User: What surface does this antibody Fv cover on its target, a DUF5615 domain-containing protein from Halobacteriales?

Target: MAQLSFLADEHVKRSYIHALRGNGVDVVAVIEGDRTGQKDDVHLQRSSQRNLVVVTNDDDFVRLAQKQSHTGIVFYSEQNHDPSDFVTAIRRIDRFFSPDDMRNHVEWLENWL

Starting design: VH: EVQLVESGGGLIQPGGSLRLSCAASGLTVSSSPMSWVRQAPGKGLEWVSVIAPPGTTYYADSVKGRFTISRDNSKNTLYLQMNSLRAEDTAVYYCARTQPPYHSWGQGTLVTVSS VL: DIQMTQSPSSLSASVGDRVTITCQASQDIFFALNWYQQKPGKAPKLLIYDASNLQTGVPSRFSGSGSGTDFTFTISSLQPEDIATYYCQQGESPYITFGQGTRLEIK

Predicted starting complex, target first:
Amino acid sequence: MAQLSFLADEHVKRSYIHALRGNGVDVVAVIEGDRTGQKDDVHLQRSSQRNLVVVTNDDDFVRLAQKQSHTGIVFYSEQNHDPSDFVTAIRRIDRFFSPDDMRNHVEWLENWL
Amino acid sequence: EVQLVESGGGLIQPGGSLRLSCAASGLTVSSSPMSWVRQAPGKGLEWVSVIAPPGTTYYADSVKGRFTISRDNSKNTLYLQMNSLRAEDTAVYYCARTQPPYHSWGQGTLVTVSS
Amino acid sequence: DIQMTQSPSSLSASVGDRVTITCQASQDIFFALNWYQQKPGKAPKLLIYDASNLQTGVPSRFSGSGSGTDFTFTISSLQPEDIATYYCQQGESPYITFGQGTRLEIK
């Protein structure tokens, strides 16, 4: 049973977002078009207001998360995951973590592959 | 290399209690879902319980209310407390990490519940 | 609970034969289907995870396919050491379930 909703930051490949949505994952994509004016703390604030778990490969989100409360981050370090592996890992995390479990927590996608 | 070593099995009468232990090395019991899976003599595999990384526990209906899964992170050890044992609980009990990419099963410990 | 129905319950085949075992889930489990081999007196051994991924160290004659509710496990050329019982297992729900098993024997 799906428990989480996600916010994919601007660095998450569109192929991953498409695959997630095609496999029953509730994910919102950051609107491209203002990348130069957006800061990571704005994305964390937006995710907190909507109770969304941020999906990102950007270290800056992890470092910022150490400074403020957040609703959870799924971090991945490898950029070339097969989309089906990416989806499977996200679904596994969603199965075992509630929104409360994700609060102020960073989980590494690679732990679930 | 990953090792899981079960202990605590034995012969017990119906209504009795046993505590199984699973000592782990080469993996951290709190970092992945850890399960107990049992197999009655000549029968198939039956999942018993899982403890998830955040600490949430899940049980098969056949053991819910009687069995308690737990872990001690400082000893890197998984436990199964079995109370109100019944003859149908007779099985080899495996400690397992049953989620890929890591394949880890212990060799099992036999629990026999017999009058 | 998600029920897993495995077919056949037993089969005999000759060395070199192509062997196929199927597993059907009572509801959509996406790719969350694993295949295990168990030899007498031994713990199960993972062969295939997430429907189609070959576990490290497992011979390439083993393969898996499928998604949703219908899954297939294949041994492309049966070897004498493949005598075992094979189980499918769904991991979509935290309430894990196994198929009833398929006993494979050599003619």

Expert: It covers a mostly helical surface where a basic cluster, target Arg91, Arg92 and Arg95, adjoins an aromatic patch, target Phe96, Phe97 and Trp112. The light chain mainly faces the arginines, and the heavy chain the aromatics. All structures and binding outcomes here are computed rather than measured. Numbering runs sequentially along each chain, and each round builds on the incumbent, the best design so far.

User: How does light-chain Phe30Lys affect binding strength?

Expert: Predicted binding strength decreases. In CDR-L1, Phe30 rests against target Asn23 and Arg91, whereas the lysine variant cannot be placed reliably. Losing the ring probably costs that packing, and a positive charge beside the arginine may add to the penalty.

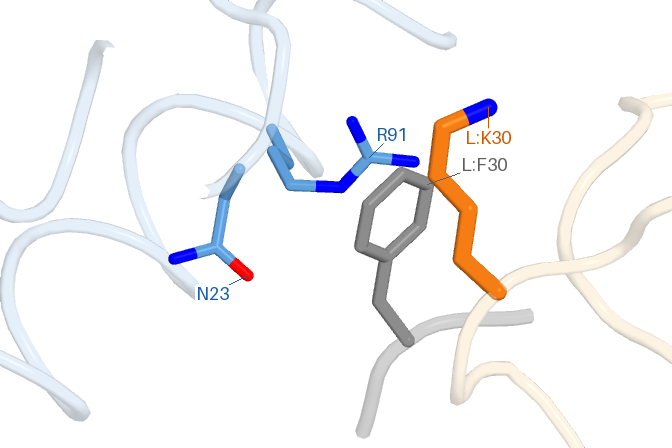
Light-chain Phe30Lys near target Asn23 and Arg91, with the old side chain gray, the new one orange and target residues blue. In every panel, a dashed line is a polar contact in that particular model; the description keeps to bonds found in a majority of the models.

User: Rank light-chain Phe30Trp against the incumbent: which binds more strongly?

Expert: The incumbent is predicted to bind more strongly. Tryptophan keeps an aromatic face to offer target Asn23 and Arg91, yet gives no dependable pose. This suggests that the site is sensitive to size and shape, and that aromatic character is not enough.

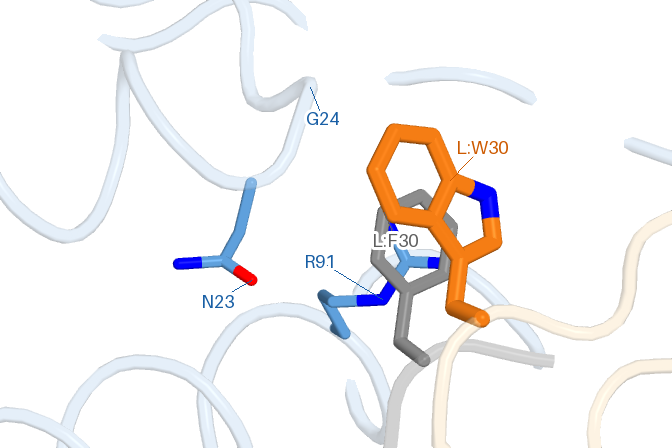
Light-chain Phe30Trp with target Asn23, Gly24 and Arg91.

User: Does heavy-chain Pro100Ser with light-chain Phe31Ser and Pro94Leu gain or lose affinity?

Expert: It loses much of its predicted affinity. Heavy-chain Pro100 lies against target Arg92 and hydrogen-bonds to it through the backbone. Light-chain Phe31 grazes target Asn23 and Thr88, while light-chain Pro94 brushes target Arg95 and Phe96. Replacing two prolines could loosen both CDR3 loops, but the variant's contacts are uncertain and no single mutation can be blamed.

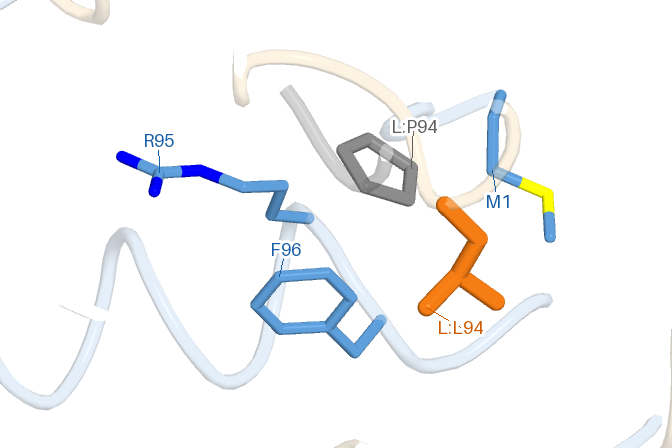
Light-chain Pro94Leu with target Met1, Arg95 and Phe96.

User: Describe the binding consequence of light-chain Phe30Met.

Expert: Decline, by prediction. Methionine is hydrophobic but flexible, and no trustworthy arrangement replaces the packing on target Asn23 and Arg91. Together with lysine and tryptophan, it points to a preference for a flat ring of phenylalanine's size.

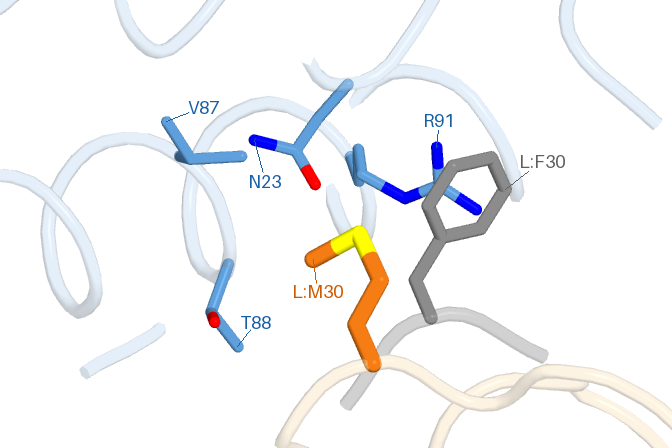
Light-chain Phe30Met with target Asn23, Val87, Thr88 and Arg91.

User: Is binding preserved, improved or reduced after heavy-chain Pro54Val and Arg97Trp plus light-chain Glu92Gly?

Expert: Predicted binding is greatly reduced. In the incumbent, heavy-chain Pro54 sits against target Phe97 and Asp101, light-chain Glu92 forms a salt bridge with target Arg91, and heavy-chain Arg97 has no consistent target contact. The variant's placement is unresolved. Glycine cannot keep the salt bridge, though either heavy-chain mutation may also contribute.

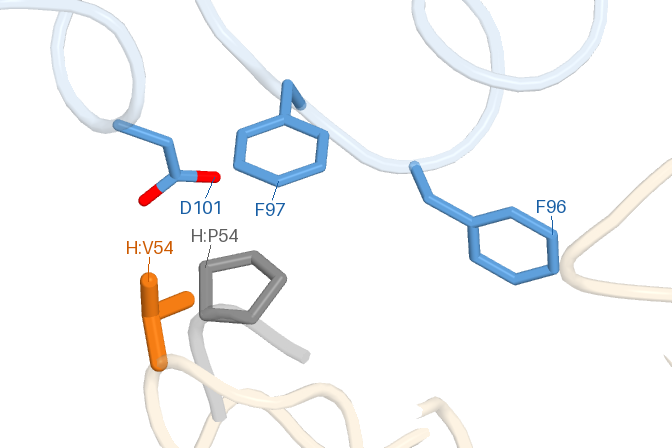
Heavy-chain Pro54Val, overlaid on the incumbent's pose, with target Phe96, Phe97 and Asp101.

User: What is the impact of light-chain Asp50Tyr on binding strength?

Expert: Computed binding strength decreases. Asp50, in CDR-L2, forms a salt bridge with target Arg92. The tyrosine variant has no reliable pose, but a bulky neutral ring is plausibly a poor substitute for a compact negative charge there.

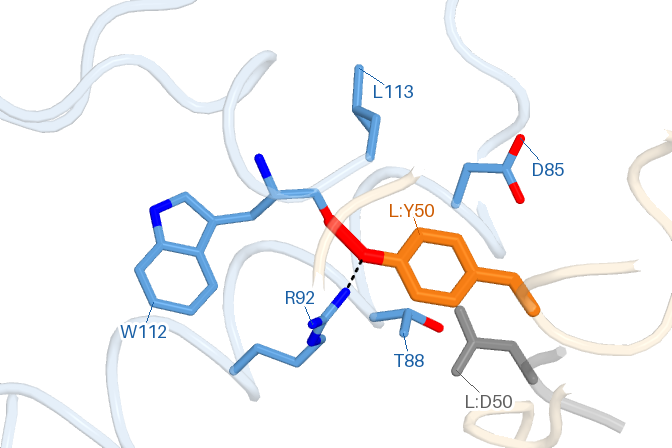
Light-chain Asp50Tyr with target Asp85, Thr88, Arg92, Trp112 and Leu113.

User: Which binds more strongly, light-chain Glu92Gln or the incumbent?

Expert: The incumbent, by a wide predicted margin. Glu92, in CDR-L3, pairs with target Arg91, and with glutamine the complex is no longer modelled with confidence. Glutamine has nearly the same shape and can still hydrogen-bond, so the negative charge itself appears to matter.

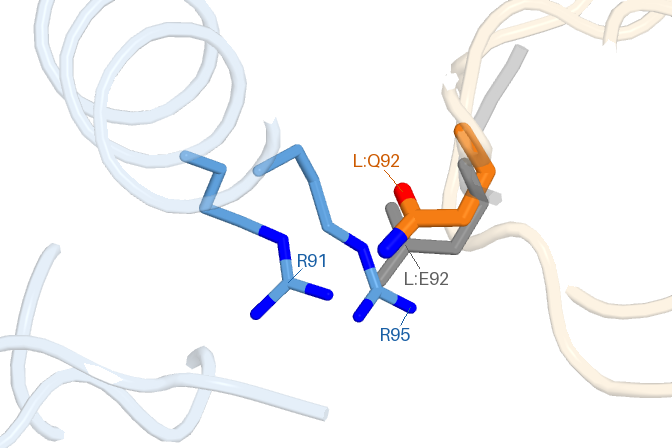
Light-chain Glu92Gln with target Arg91 and Arg95.

User: Tell me whether heavy-chain Pro100Glu with light-chain Ser93Tyr and Pro94Trp gains or loses affinity.

Expert: It is predicted to lose affinity sharply. Beforehand, heavy-chain Pro100 engages target Arg92, light-chain Ser93 has no stable partner, and light-chain Pro94 just reaches target Arg95 and Phe96. The new contacts are uncertain. An acid near arginine might seem suitable, but two large rings may crowd CDR-L3, and the lost prolines may alter loop shape. This round cannot separate those effects.

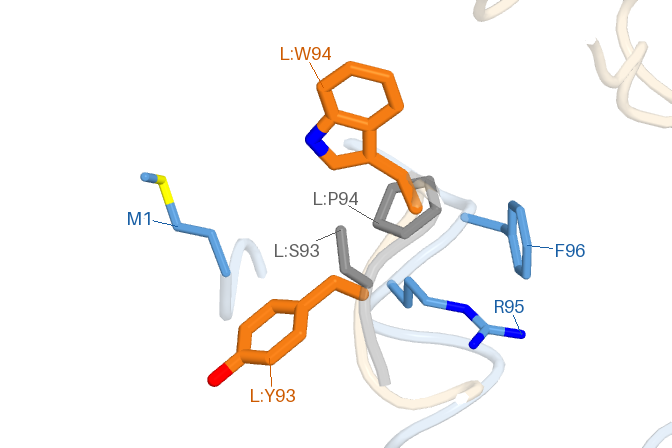
Light-chain Pro94Trp and Ser93Tyr, overlaid on the incumbent's pose, with target Met1, Arg95 and Phe96.

User: Sum up the binding consequence of heavy-chain Pro33Asp.

Expert: A steep predicted decline. Pro33, in CDR-H1, nestles against target Phe96 and Trp112, and the variant finds no convincing pose. Proline's ring suits aromatic faces, whereas aspartate would probably have to shed water there with little compensation.

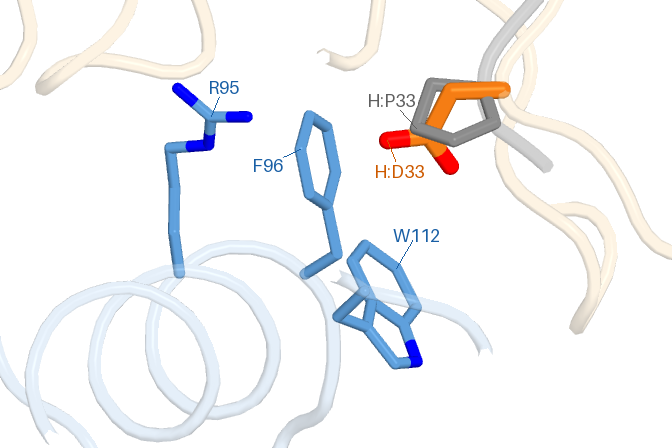
Heavy-chain Pro33Asp, overlaid on the incumbent's pose, with target Arg95, Phe96 and Trp112.

User: Is binding preserved, improved or reduced following heavy-chain Gln99Leu and light-chain Gly91Asp?

Expert: Predicted binding is improved, and this variant becomes the incumbent. Both original residues hydrogen-bond to target Arg95, the glycine through its backbone. Now heavy-chain Leu99 packs against target Arg92, and light-chain Asp91 forms a salt bridge with that same arginine. Arginine offers both a hydrocarbon stem and a charged tip, so the pair may complement it well, though neither mutation earns the credit alone. The gain comes despite light-chain Asp50 now lying near the like-charged target Asp85.

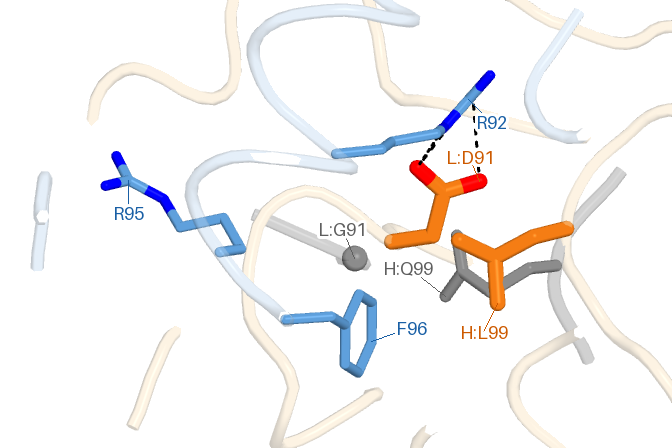
Heavy-chain Gln99Leu and light-chain Gly91Asp with target Arg92, Arg95 and Phe96.

User: On that incumbent, what do light-chain Phe31Ser and Pro94Leu do to binding strength?

Expert: Modelled binding strength falls greatly. Here light-chain Phe31 leans on target Ser84, and light-chain Pro94 on target Arg95 and Phe96, while the variant cannot be positioned with confidence. Lost ring packing or a reshaped CDR-L3 could explain it. In this background the pair is harmful even with heavy-chain Pro100 intact, but each mutation's share is unknown.

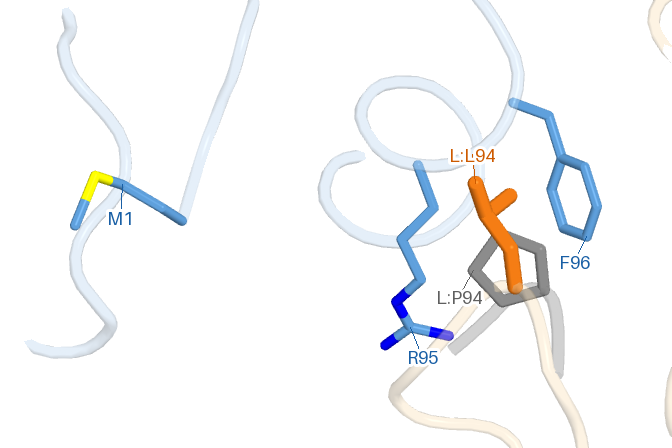
Light-chain Pro94Leu beside target Met1, Arg95 and Phe96.

User: Rank heavy-chain Tyr102Arg against the incumbent.

Expert: The variant is predicted to be stronger and takes over as incumbent. The CDR-H3 tyrosine makes no lasting target contact, whereas arginine hydrogen-bonds to the backbone of target Asn111 and Leu113. Its long reach and multiple donors seem to suit the backbone oxygens at this end of the target chain. Elsewhere, light-chain Asp91 gains a backbone hydrogen bond to target Arg95, and light-chain Asp50 is no longer close to target Asp85.

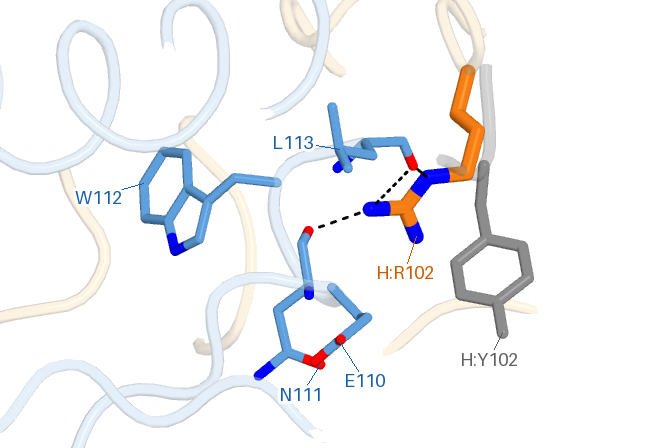
Heavy-chain Tyr102Arg with target Glu110, Asn111, Trp112 and Leu113.

User: Does light-chain Phe30Leu gain or lose affinity?

Expert: It loses predicted affinity. Phenylalanine now touches target Asn23, Gly24 and Arg91, while leucine keeps only the arginine. The branched side chain apparently cannot span the same surface, consistent with the shape preference suggested by lysine, tryptophan and methionine.

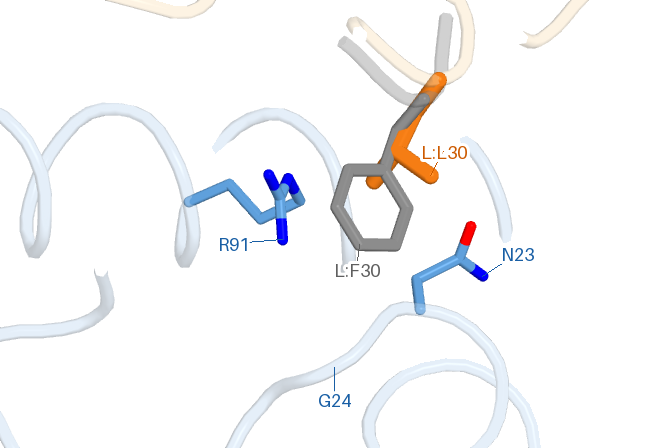
Light-chain Phe30Leu with target Asn23, Gly24 and Arg91.

User: Briefly, what is the consequence of heavy-chain Pro33Val and Pro54Gly with light-chain Phe30Leu?

Expert: A large decline in predicted binding. Heavy-chain Pro33 covers target Phe96 and Trp112, heavy-chain Pro54 meets target Phe97 and Asp101, and light-chain Phe30 spans target Asn23, Gly24 and Arg91. Without them, no clear pose emerges. The leucine alone costs less, so one or both proline replacements probably add damage, perhaps through lost packing or rigidity.

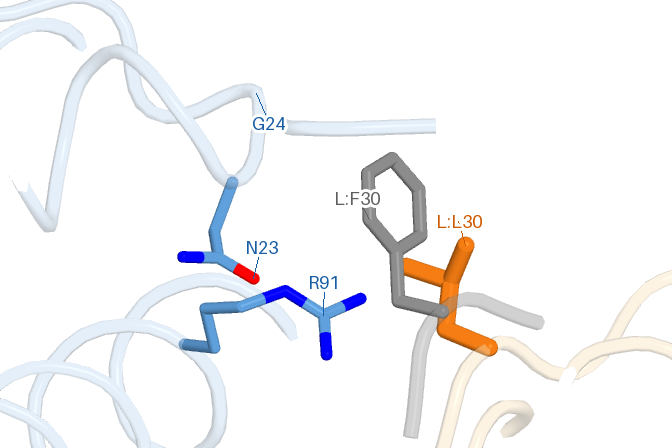
Light-chain Phe30Leu beside target Asn23, Gly24 and Arg91.

User: Is binding preserved, improved or reduced by heavy-chain Thr98Leu with light-chain Phe31Tyr and Ala32Ser?

Expert: It is predicted to improve, and all three mutations join the incumbent. Light-chain Phe31 packs against target Asn23, Val87 and Thr88. Tyrosine instead hydrogen-bonds to both the side chain and backbone of target Thr88 and rests on target Arg91. Light-chain Ala32 skims target Arg95, and serine adds only a faint touch on target Arg91. Heavy-chain position 98 has no persistent target contact either way. The tyrosine hydroxyl is the most visible explanation, but its effect is not isolated.

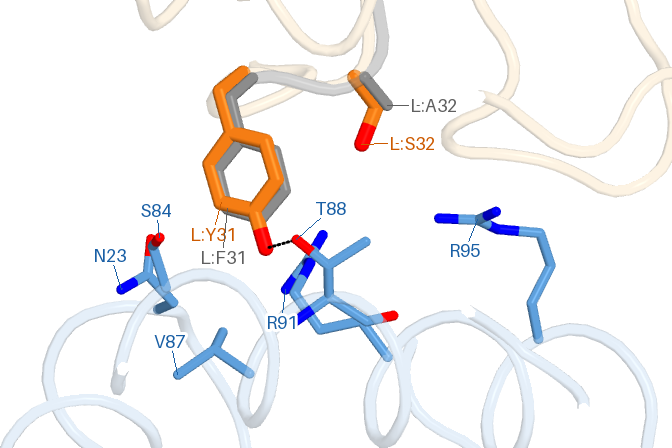
Light-chain Phe31Tyr and Ala32Ser with target Asn23, Ser84, Val87, Thr88, Arg91 and Arg95.

User: Identify the impact of light-chain Tyr31Trp on binding strength.

Expert: Predicted binding strength is about the same, so the incumbent stays. Tryptophan keeps a hydrogen bond to target Thr88 and the packing on target Arg91. It gives up the bond to that threonine's backbone but adds contact with target Asn23 and Val87, which may roughly balance the loss.

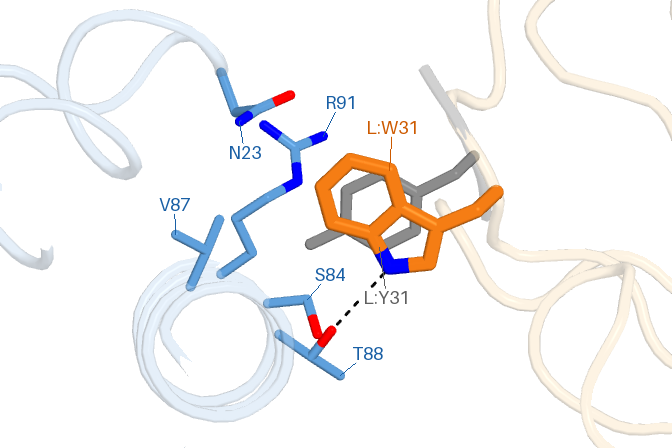
Light-chain Tyr31Trp with target Asn23, Ser84, Val87, Thr88 and Arg91.

User: Which design is best overall?

Expert: The incumbent carrying heavy-chain Thr98Leu, Gln99Leu and Tyr102Arg with light-chain Phe31Tyr, Ala32Ser and Gly91Asp. It is predicted to bind far better than the starting design, and its interface is modelled with confidence.

Final design: VH: EVQLVESGGGLIQPGGSLRLSCAASGLTVSSSPMSWVRQAPGKGLEWVSVIAPPGTTYYADSVKGRFTISRDNSKNTLYLQMNSLRAEDTAVYYCARLLPPRHSWGQGTLVTVSS VL: DIQMTQSPSSLSASVGDRVTITCQASQDIFYSLNWYQQKPGKAPKLLIYDASNLQTGVPSRFSGSGSGTDFTFTISSLQPEDIATYYCQQDESPYITFGQGTRLEIK

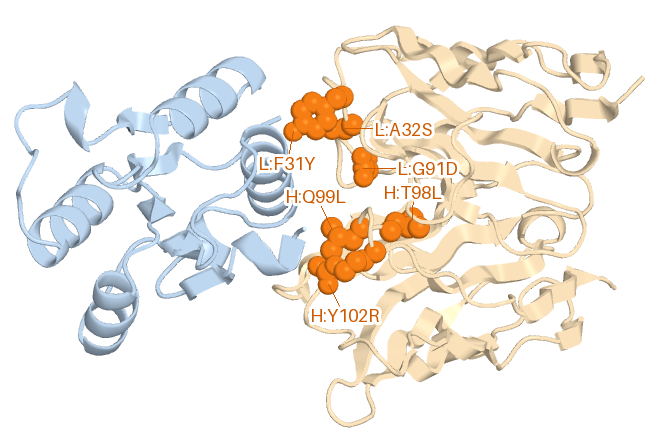
The whole final complex, with the target pale blue, the binder pale orange and side chains that differ from the start as orange spheres.

User: What does this target want from a binder?

Expert: The predictions favor acids facing its arginines: light-chain Glu92 bridging target Arg91 and Arg95, and light-chain Asp50 pairing with target Arg92. Light-chain Asp91 ends up reaching target Arg95 through a backbone hydrogen bond.

Over target Phe96, Phe97 and Trp112, they favor compact nonpolar residues, namely heavy-chain Pro33, Ala52, Pro53 and Pro54 and light-chain Pro94. Heavy-chain Leu99 packs against target Arg92 and Trp112, heavy-chain Pro100 offers its backbone to target Arg92, and a long donor, heavy-chain Arg102, reaches the target's terminal backbone. Light-chain position 30 does best with phenylalanine among the residues tried, while position 31 accepts either tyrosine or tryptophan, rings that can hydrogen-bond to target Thr88.

They disfavor neutralizing light-chain Asp50 or Glu92, replacing light-chain Phe30, and putting an acid on the aromatic patch at heavy-chain position 33. Every variant that removes an interface proline is also predicted to bind far worse, although most carry other mutations too.